Our target is a Pseudomonas protein containing a DUF4376 domain, and what we have here may be just one domain of it. The site is a mostly helical surface where hydrophobic side chains lie among charged and polar ones.

The target's sequence is MMDVALALEDLVPAACRGGSLTDNTREQYEALRWEDDRPKPTWEQLESAWAERQPEIAREDFKEERRKAVAAITVELDGQVFDGNEVSQSRMARAILALVDGEEAPWVLHDNTVITVTRDKLLAVLRLAGKRQTELWIPPANVS

We start from a 64-residue minibinder, SGAYDTPEMQDLIETYREMARRFPELADEEDLAALEAAEDEDEYTRAATIIQAILNFFRRMNDS

Structure prediction before any mutation:
């Protein structure tokens, strides 16, 4: 449904006008008193402005859903479920670089269970988290 | 520290190469330059540079 007030703001910012634009109808818009020196846009011009905005709205909606999905990434390895969001990936990287060969460290799983992990196990988990994030980056077909 | 040449590390590097090949717009020249400069460093510094480049790639992916 077109947001008439927003479409009008796109075309004639801060328009001087009287009346209401609360129901997003052509009838209400055409009844609007026009007090601006700029031409009153036609209904068709509002529809075009609204249509031109739709791809950016869809892109921003996709980016927001992607942010939520990335924040919720989990990956499974050896029957254990790890958090794999960007914060967890950074923690993995720090642990990987701090551990010497053969050393183990405690690690908190998604369900708050504590296990022990090696550097090589964290490398494998980081790889899986990165692959999942790549899948989420690709927009679904028909996103406008 | 001498064990960064493991199958797990190689798998991670190969995954990064495949992603960078598929999405070259996400590859960053500063990361590539850092990787080249790290070739003359010890194994730990090289691994840290590789891992940081990978994390930067994923962060850039999420930001775009």
């Amino acid at each position: 449904m077109m947001d008439v007030a927003l479409a009008l703001e796109d075309l004639v910012p801060a328009a001087c006008r009287g009346g209401s634009l609360t129901d997003n109808t052509r009838e209400q818009y055409e009844a609007l008193r026009w007090e601006d020196d700029r031409p009153k846009p036609t209904w068709e011009q509002l529809e075009s402005a609204w249509a031109e905005r739709q791809p950016e709205i869809a892109r921003e909606d996709f980016k927001e859903e992607r942010r939520k999905a990335v924040a919720a990434i989990t990956v499974e390895l050896d029957g254990q479920v790890f958090d794999g969001n960007e914060v967890s990936q950074s923690r993995m990287a720090r642990a990987i670089l701090a551990l010497v060969d053969g050393e183990e460290a405690p690690w908190v799983l998604h369900d708050n269970t504590v296990i022990t992990v090696t550097r090589d196990k964290l490398l494998a988990v980081l790889r899986l988290a990165g692959k999942r994030q790549t899948e989420l980056w690709i927009p679904p077909a028909n996103v406008s | 520290s001498g064990a960064y040449d493991t199958p797990e590390m190689q798998d991670l590097i190969e995954t990064y190469r495949e992603m960078a090949r598929r999405f070259p717009e996400l590859a960053d020249e500063e990361d590539l330059a850092a990787l080249e400069a790290a070739e003359d460093e010890d194994e730990y510094t090289r691994a840290a540079t590789i891992i940081q480049a990978i994390l930067n790639f994923f962060r850039r992916m999420n930001d775009s």

The binder's first helix runs along target residues D120, L123, R127, K131 and T134. Its third helix reaches from the target's L97 and A93 across to W137, and its loops meet the edges of the site. Every structure and every change in binding here is computed, with nothing measured. Each variant carries one or two swaps in the binder and is compared with the best design so far, which I'll call the incumbent.

We begin with F23N, which appears, in the prediction, to compromise binding. F23 sits in a binder loop, with its ring against the target's T134, W137 and I138. Asparagine is small and polar, and probably cannot cover that largely hydrophobic patch. The variant has no reliable modelled pose, so this is an inference from the old contacts.

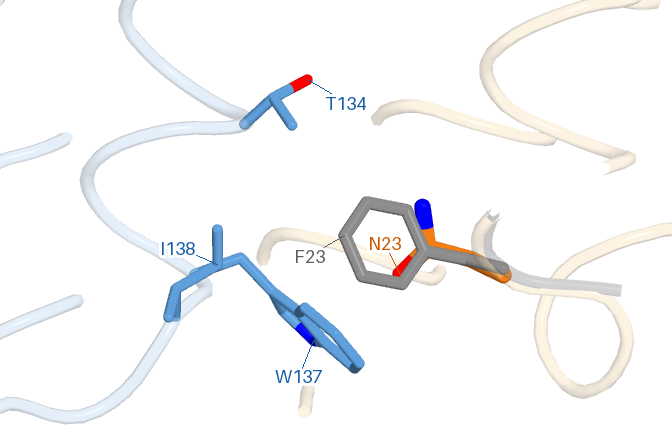
F23N laid onto the earlier pose, with the old side chain gray, the new one orange, and target residues T134, W137 and I138 blue. Each close-up shows one of several predicted models, with close polar atoms joined by dashes; only those that persist from model to model count as bonds in the text.

L55K, in the third helix, is predicted to strongly disfavor binding. The leucine rests against the target's Q89 and A93. Lysine comes with no dependable pose, but a plausible problem is the cost of burying a charge between the helices.

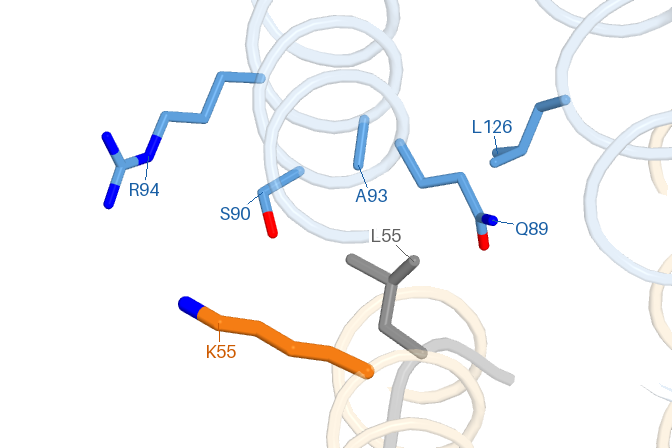
L55K beside target residues Q89, A93 and R94.

Next comes F23Y, and its computed binding is weaker than the incumbent's. The ring survives and only a hydroxyl is added, yet the model cannot place the binder with confidence. Perhaps the patch around the target's W137 and I138 has little room or tolerance for a polar group. Being aromatic is apparently not enough.

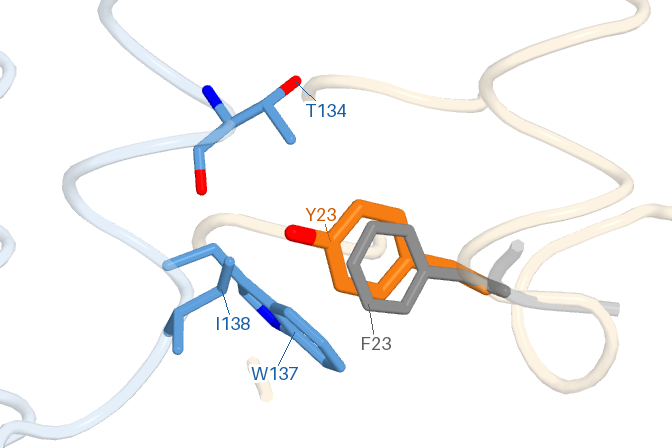
F23Y laid onto the earlier pose, near target residues T134, W137 and I138.

M61L also appears to compromise modelled binding. M61, late in the third helix, lies against the target's T134 and W137, and its backbone hydrogen-bonds to W137. Leucine is hydrophobic too, but shorter and branched. The new pose is uncertain, though methionine's flexible reach may be what fits here.

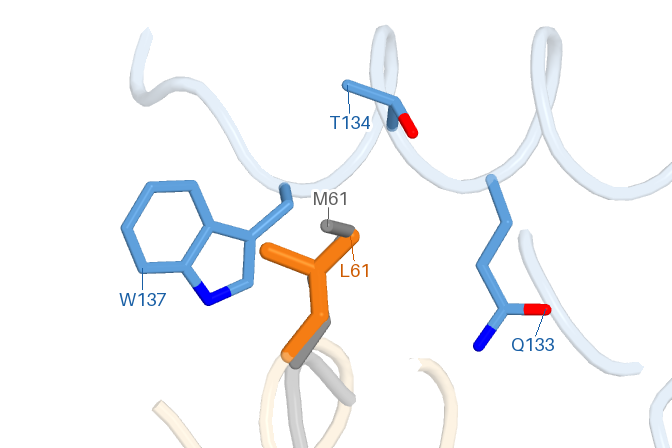
M61L laid onto the earlier pose, near target residues Q133, T134 and W137.

Together, A3D and M61W disfavor binding in the prediction, and leave the pose unresolved. A3, in the binder's opening loop, touches the target's D101 and makes a backbone hydrogen bond to R119. Aspartate could be repelled by D101, while tryptophan could be too bulky for methionine's place beside the target's W137. We cannot divide the blame.

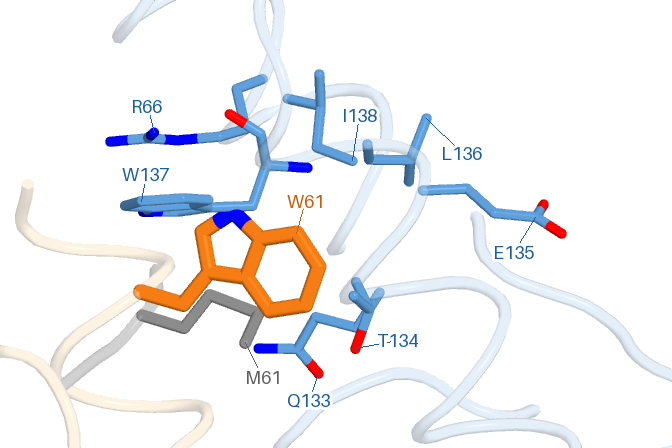
M61W laid onto the earlier pose, near target residues T134, W137 and I138.

For F23K with F58I, predicted binding falls below the incumbent's. Lysine puts a charge where a ring covered the target's W137 and I138. F58, in the third helix, lies over the target's G130, and beta-branched isoleucine may fit there less well. There is no trustworthy pose, and the earlier losses at position 23 suggest that lysine alone could explain this one.

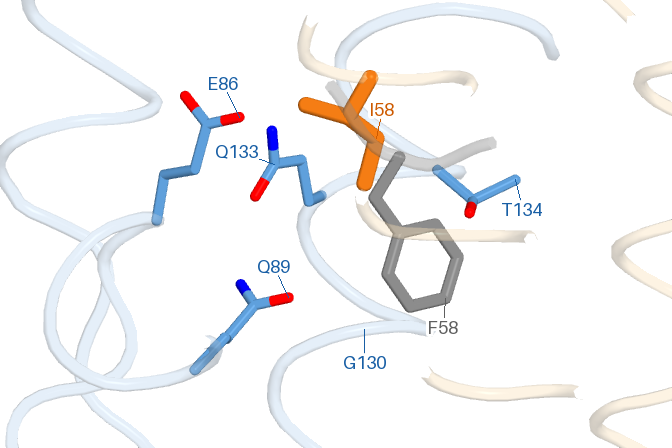
F58I beside target residues G130, Q133 and T134.

Now take A3L with E25Q, which appears to boost computed binding. Alanine's contact with the target's D101 and its backbone bond to R119 give way to leucine nestling against I96 and R119. Binder loop position 25 only grazes the target's W137, before and after. Elsewhere, the binder's Y44 gains a hydrogen bond to the backbone of target L97, and its Y4 leaves R119. Leucine's new hydrophobic contact is the more visible explanation, but removing the charge at 25 may contribute. Both swaps go into the new incumbent.

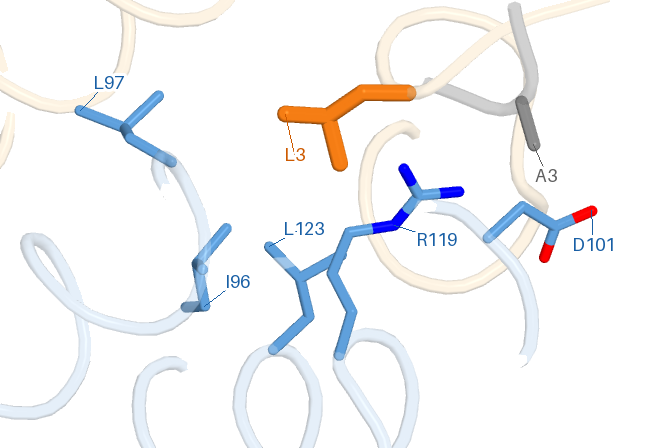
A3L beside target residues I96, D101 and R119.

M19K with S64N is predicted to disfavor binding heavily. Position 19, in the first helix, still touches the target's T134, but now brings a positive charge near K131. At the binder's tail, asparagine keeps the backbone bond to target R66 and loses serine's hydrogen bond to W137. The binder's L12 also loses touch with L126, and its T15 no longer rests against R127 and K131. Either swap, or both, may be loosening the fit.

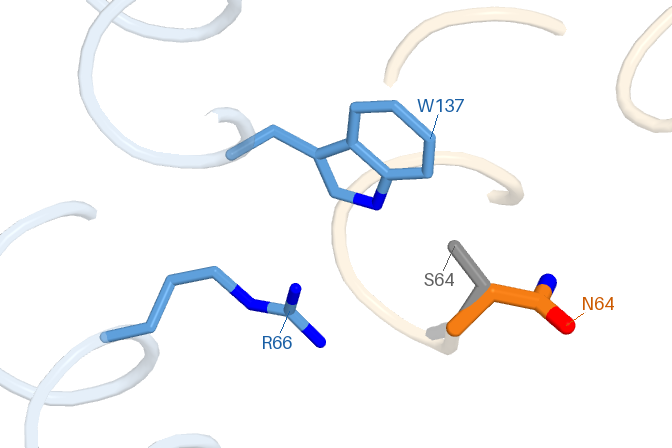
S64N beside target residues R66 and W137.

With I54Y, modelled binding is stronger than the incumbent's. The isoleucine, in the third helix, makes no consistent contact with the target. Tyrosine reaches L126 and G130 and hydrogen-bonds to the backbone of L126 and R127. Glycine has no side chain, so it plausibly leaves space for the ring, while the hydroxyl finds exposed backbone. The binder's D11 gains contact with R127, though its T15 slips off K131 and its F23 off T134. This swap stands alone, so it earns the credit, and we keep it.

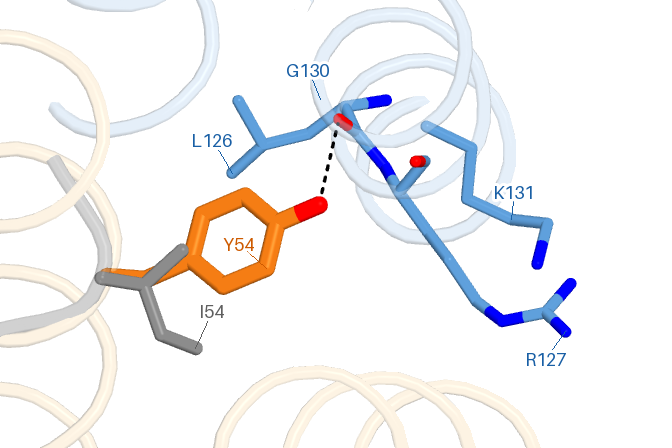
I54Y beside target residues L126, R127, G130 and K131.

Q25E with F58E appears to compromise binding severely, and the model finds no convincing pose. The first swap simply restores the starting residue at the fringe of the site. The second replaces a ring lying on the target's G130 and Q133 with a carboxylate. Burying that charge seems the likelier cause, although the two are not separated.

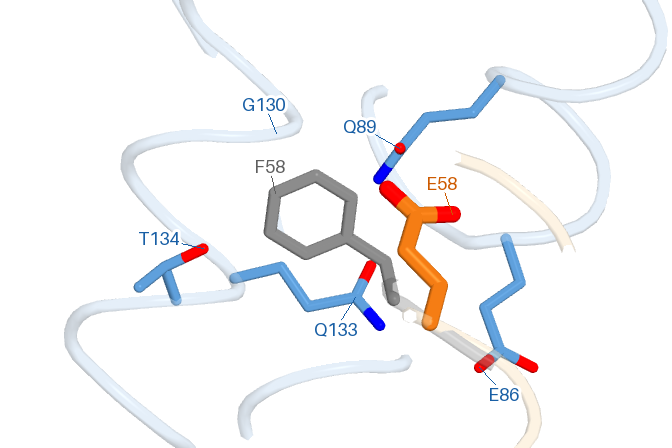
F58E beside target residues E86, G130 and Q133.

The pair T15I and S64E strongly disfavors predicted binding. T15, in the first helix, hydrogen-bonds to the target's R127, which isoleucine's side chain cannot do. S64 bonds to the target's W137, and glutamate changes both its reach and its charge. With the pose uncertain, we can only suspect that these small hydroxyl side chains matter.

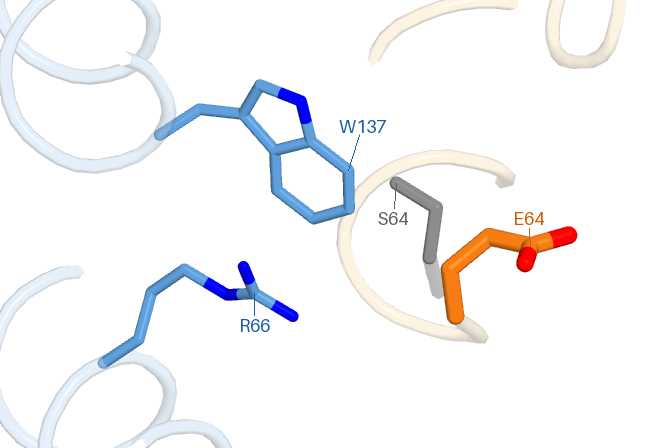
S64E beside target residues R66 and W137.

Consider G2E, whose computed binding is far weaker than the incumbent's. This glycine, in the opening loop, hardly brushes the target's R119, and the variant has no settled pose. The contacts don't explain the loss. Possibly the loop needs glycine's backbone freedom.

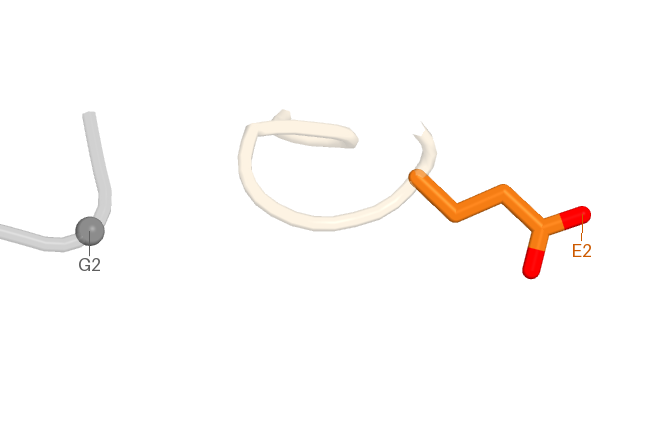
G2E laid onto the earlier pose, with no target residue near enough to be drawn.

L3Q with L12W appears to cost a great deal of predicted binding. Glutamine puts a polar group where leucine met the target's I96 and R119. L12, in the first helix, tucks against the target's L126, where tryptophan may be too large. Both explanations are tentative, since the binder cannot be placed reliably.

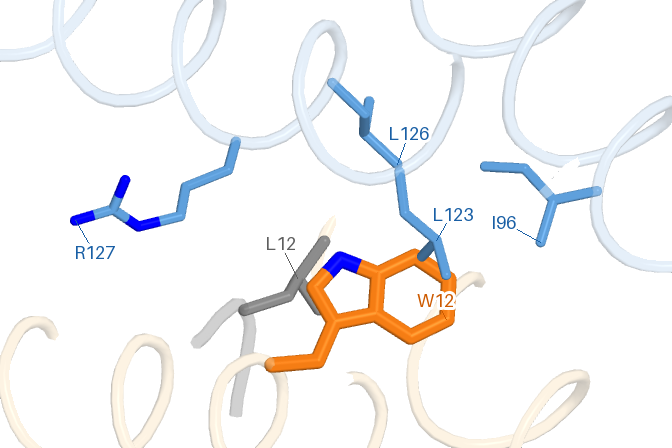
L12W laid onto the earlier pose, near target residues L123, L126 and R127.

L3F with I51L sharply disfavors binding in the model, again without a firm pose. Both swaps stay hydrophobic. But phenylalanine is bulkier than the leucine beside the target's I96, and leucine branches differently from I51, which fits against the target's A93 and L97 from the third helix. Shape seems to matter in at least one of these places.

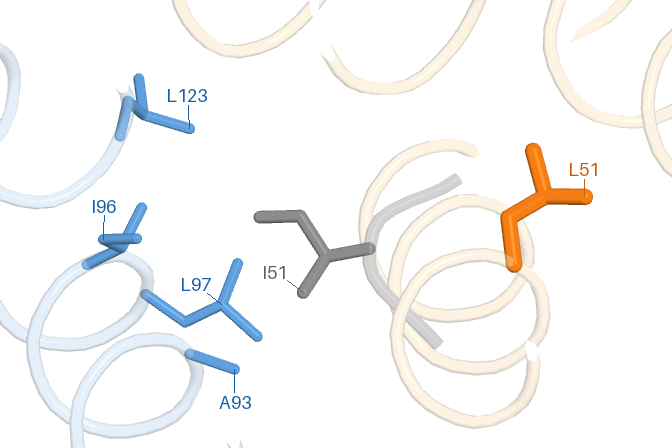
I51L laid onto the earlier pose, near target residues A93, I96 and L97.

For E8Y with I51Y, expected binding is far below the incumbent's. E8, in the first helix, touches the target's L123 and sits close to the like-charged D120, so removing its charge might seem helpful. Tyrosine at 51, however, may crowd the target's A93 and L97. No credible pose emerges, and we don't learn what E8Y would do alone.

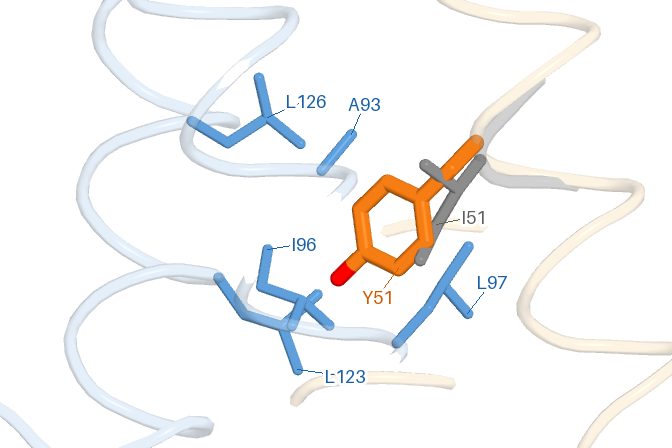
I51Y laid onto the earlier pose, near target residues A93, L97 and L123.

M19Y with F58L appears to boost modelled binding. Tyrosine keeps methionine's contact with the target's T134 and adds K131, whose long side chain can lie along a ring. Leucine preserves phenylalanine's contacts with G130 and Q133, including the backbone bond to Q133. Around them, the binder's T15 regains K131 and its N62 hydrogen-bonds to Q133, while its Y54 settles against R127 but gives up the bond to L126. The gain belongs to the pair, and both swaps join the incumbent.

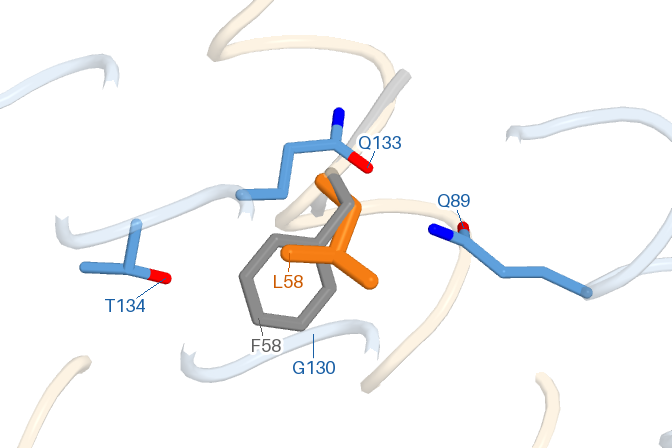
F58L beside target residues Q89, G130 and Q133.

A47E with L55V, both in the third helix, has a roughly neutral influence on predicted binding. Alanine only skims the target's L97, whereas glutamate forms a salt bridge with R119. Valine gives up leucine's contact with Q89 and scarcely reaches A93. The binder's I51 gains L123, but its L3 loses R119 and its A48 loses L97. The gains and losses may cancel, and the incumbent stays.

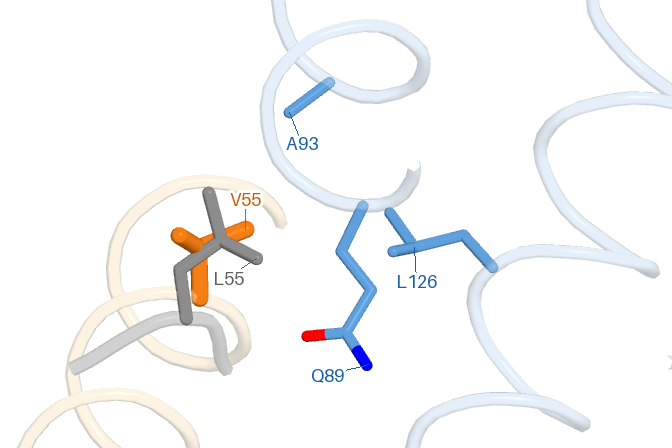
L55V beside target residues Q89, A93 and L126.

That leaves the best design of the run, carrying A3L, M19Y, E25Q, I54Y and F58L. It has a confidently modelled interface, and its predicted binding is far better than the starting design's.

Its sequence is SGLYDTPEMQDLIETYREYARRFPQLADEEDLAALEAAEDEDEYTRAATIIQAYLNFLRRMNDS

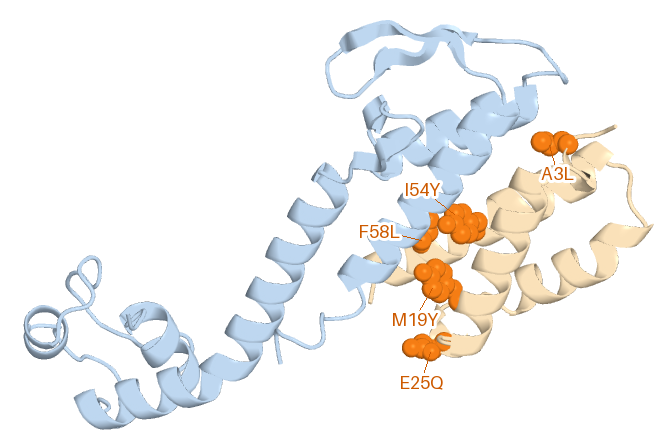
The whole final complex, with the target pale blue, the binder pale orange, and side chains that differ from the start as orange spheres.

So what does this target want? The predictions favor well-fitted hydrophobic side chains, edged by hydrogen bonds. The clearest single lesson is tyrosine at binder position 54, which covers the target's L126, R127 and G130 and, in the final model, bonds to the backbone of R127 and K131. They also favor phenylalanine at 23 and methionine at 61 around the target's W137, where even close substitutes fall short.

On the evidence of paired swaps, they favor leucine at binder position 3 against the target's I96, tyrosine at 19 along K131 and T134, and leucine at 58 over G130. With the same caution, they favor keeping the binder's L12 against L126, its I51 on the A93 and L97 patch, and its T15 and S64 bonded to R127 and W137.

The predictions argue for keeping glycine at binder position 2, and against lysine at 55, polar groups at 23 and, less certainly, charge at 19 or 58 and large rings at 3, 12, 51 or 61. And a new salt bridge need not improve predicted binding when packing is lost alongside it.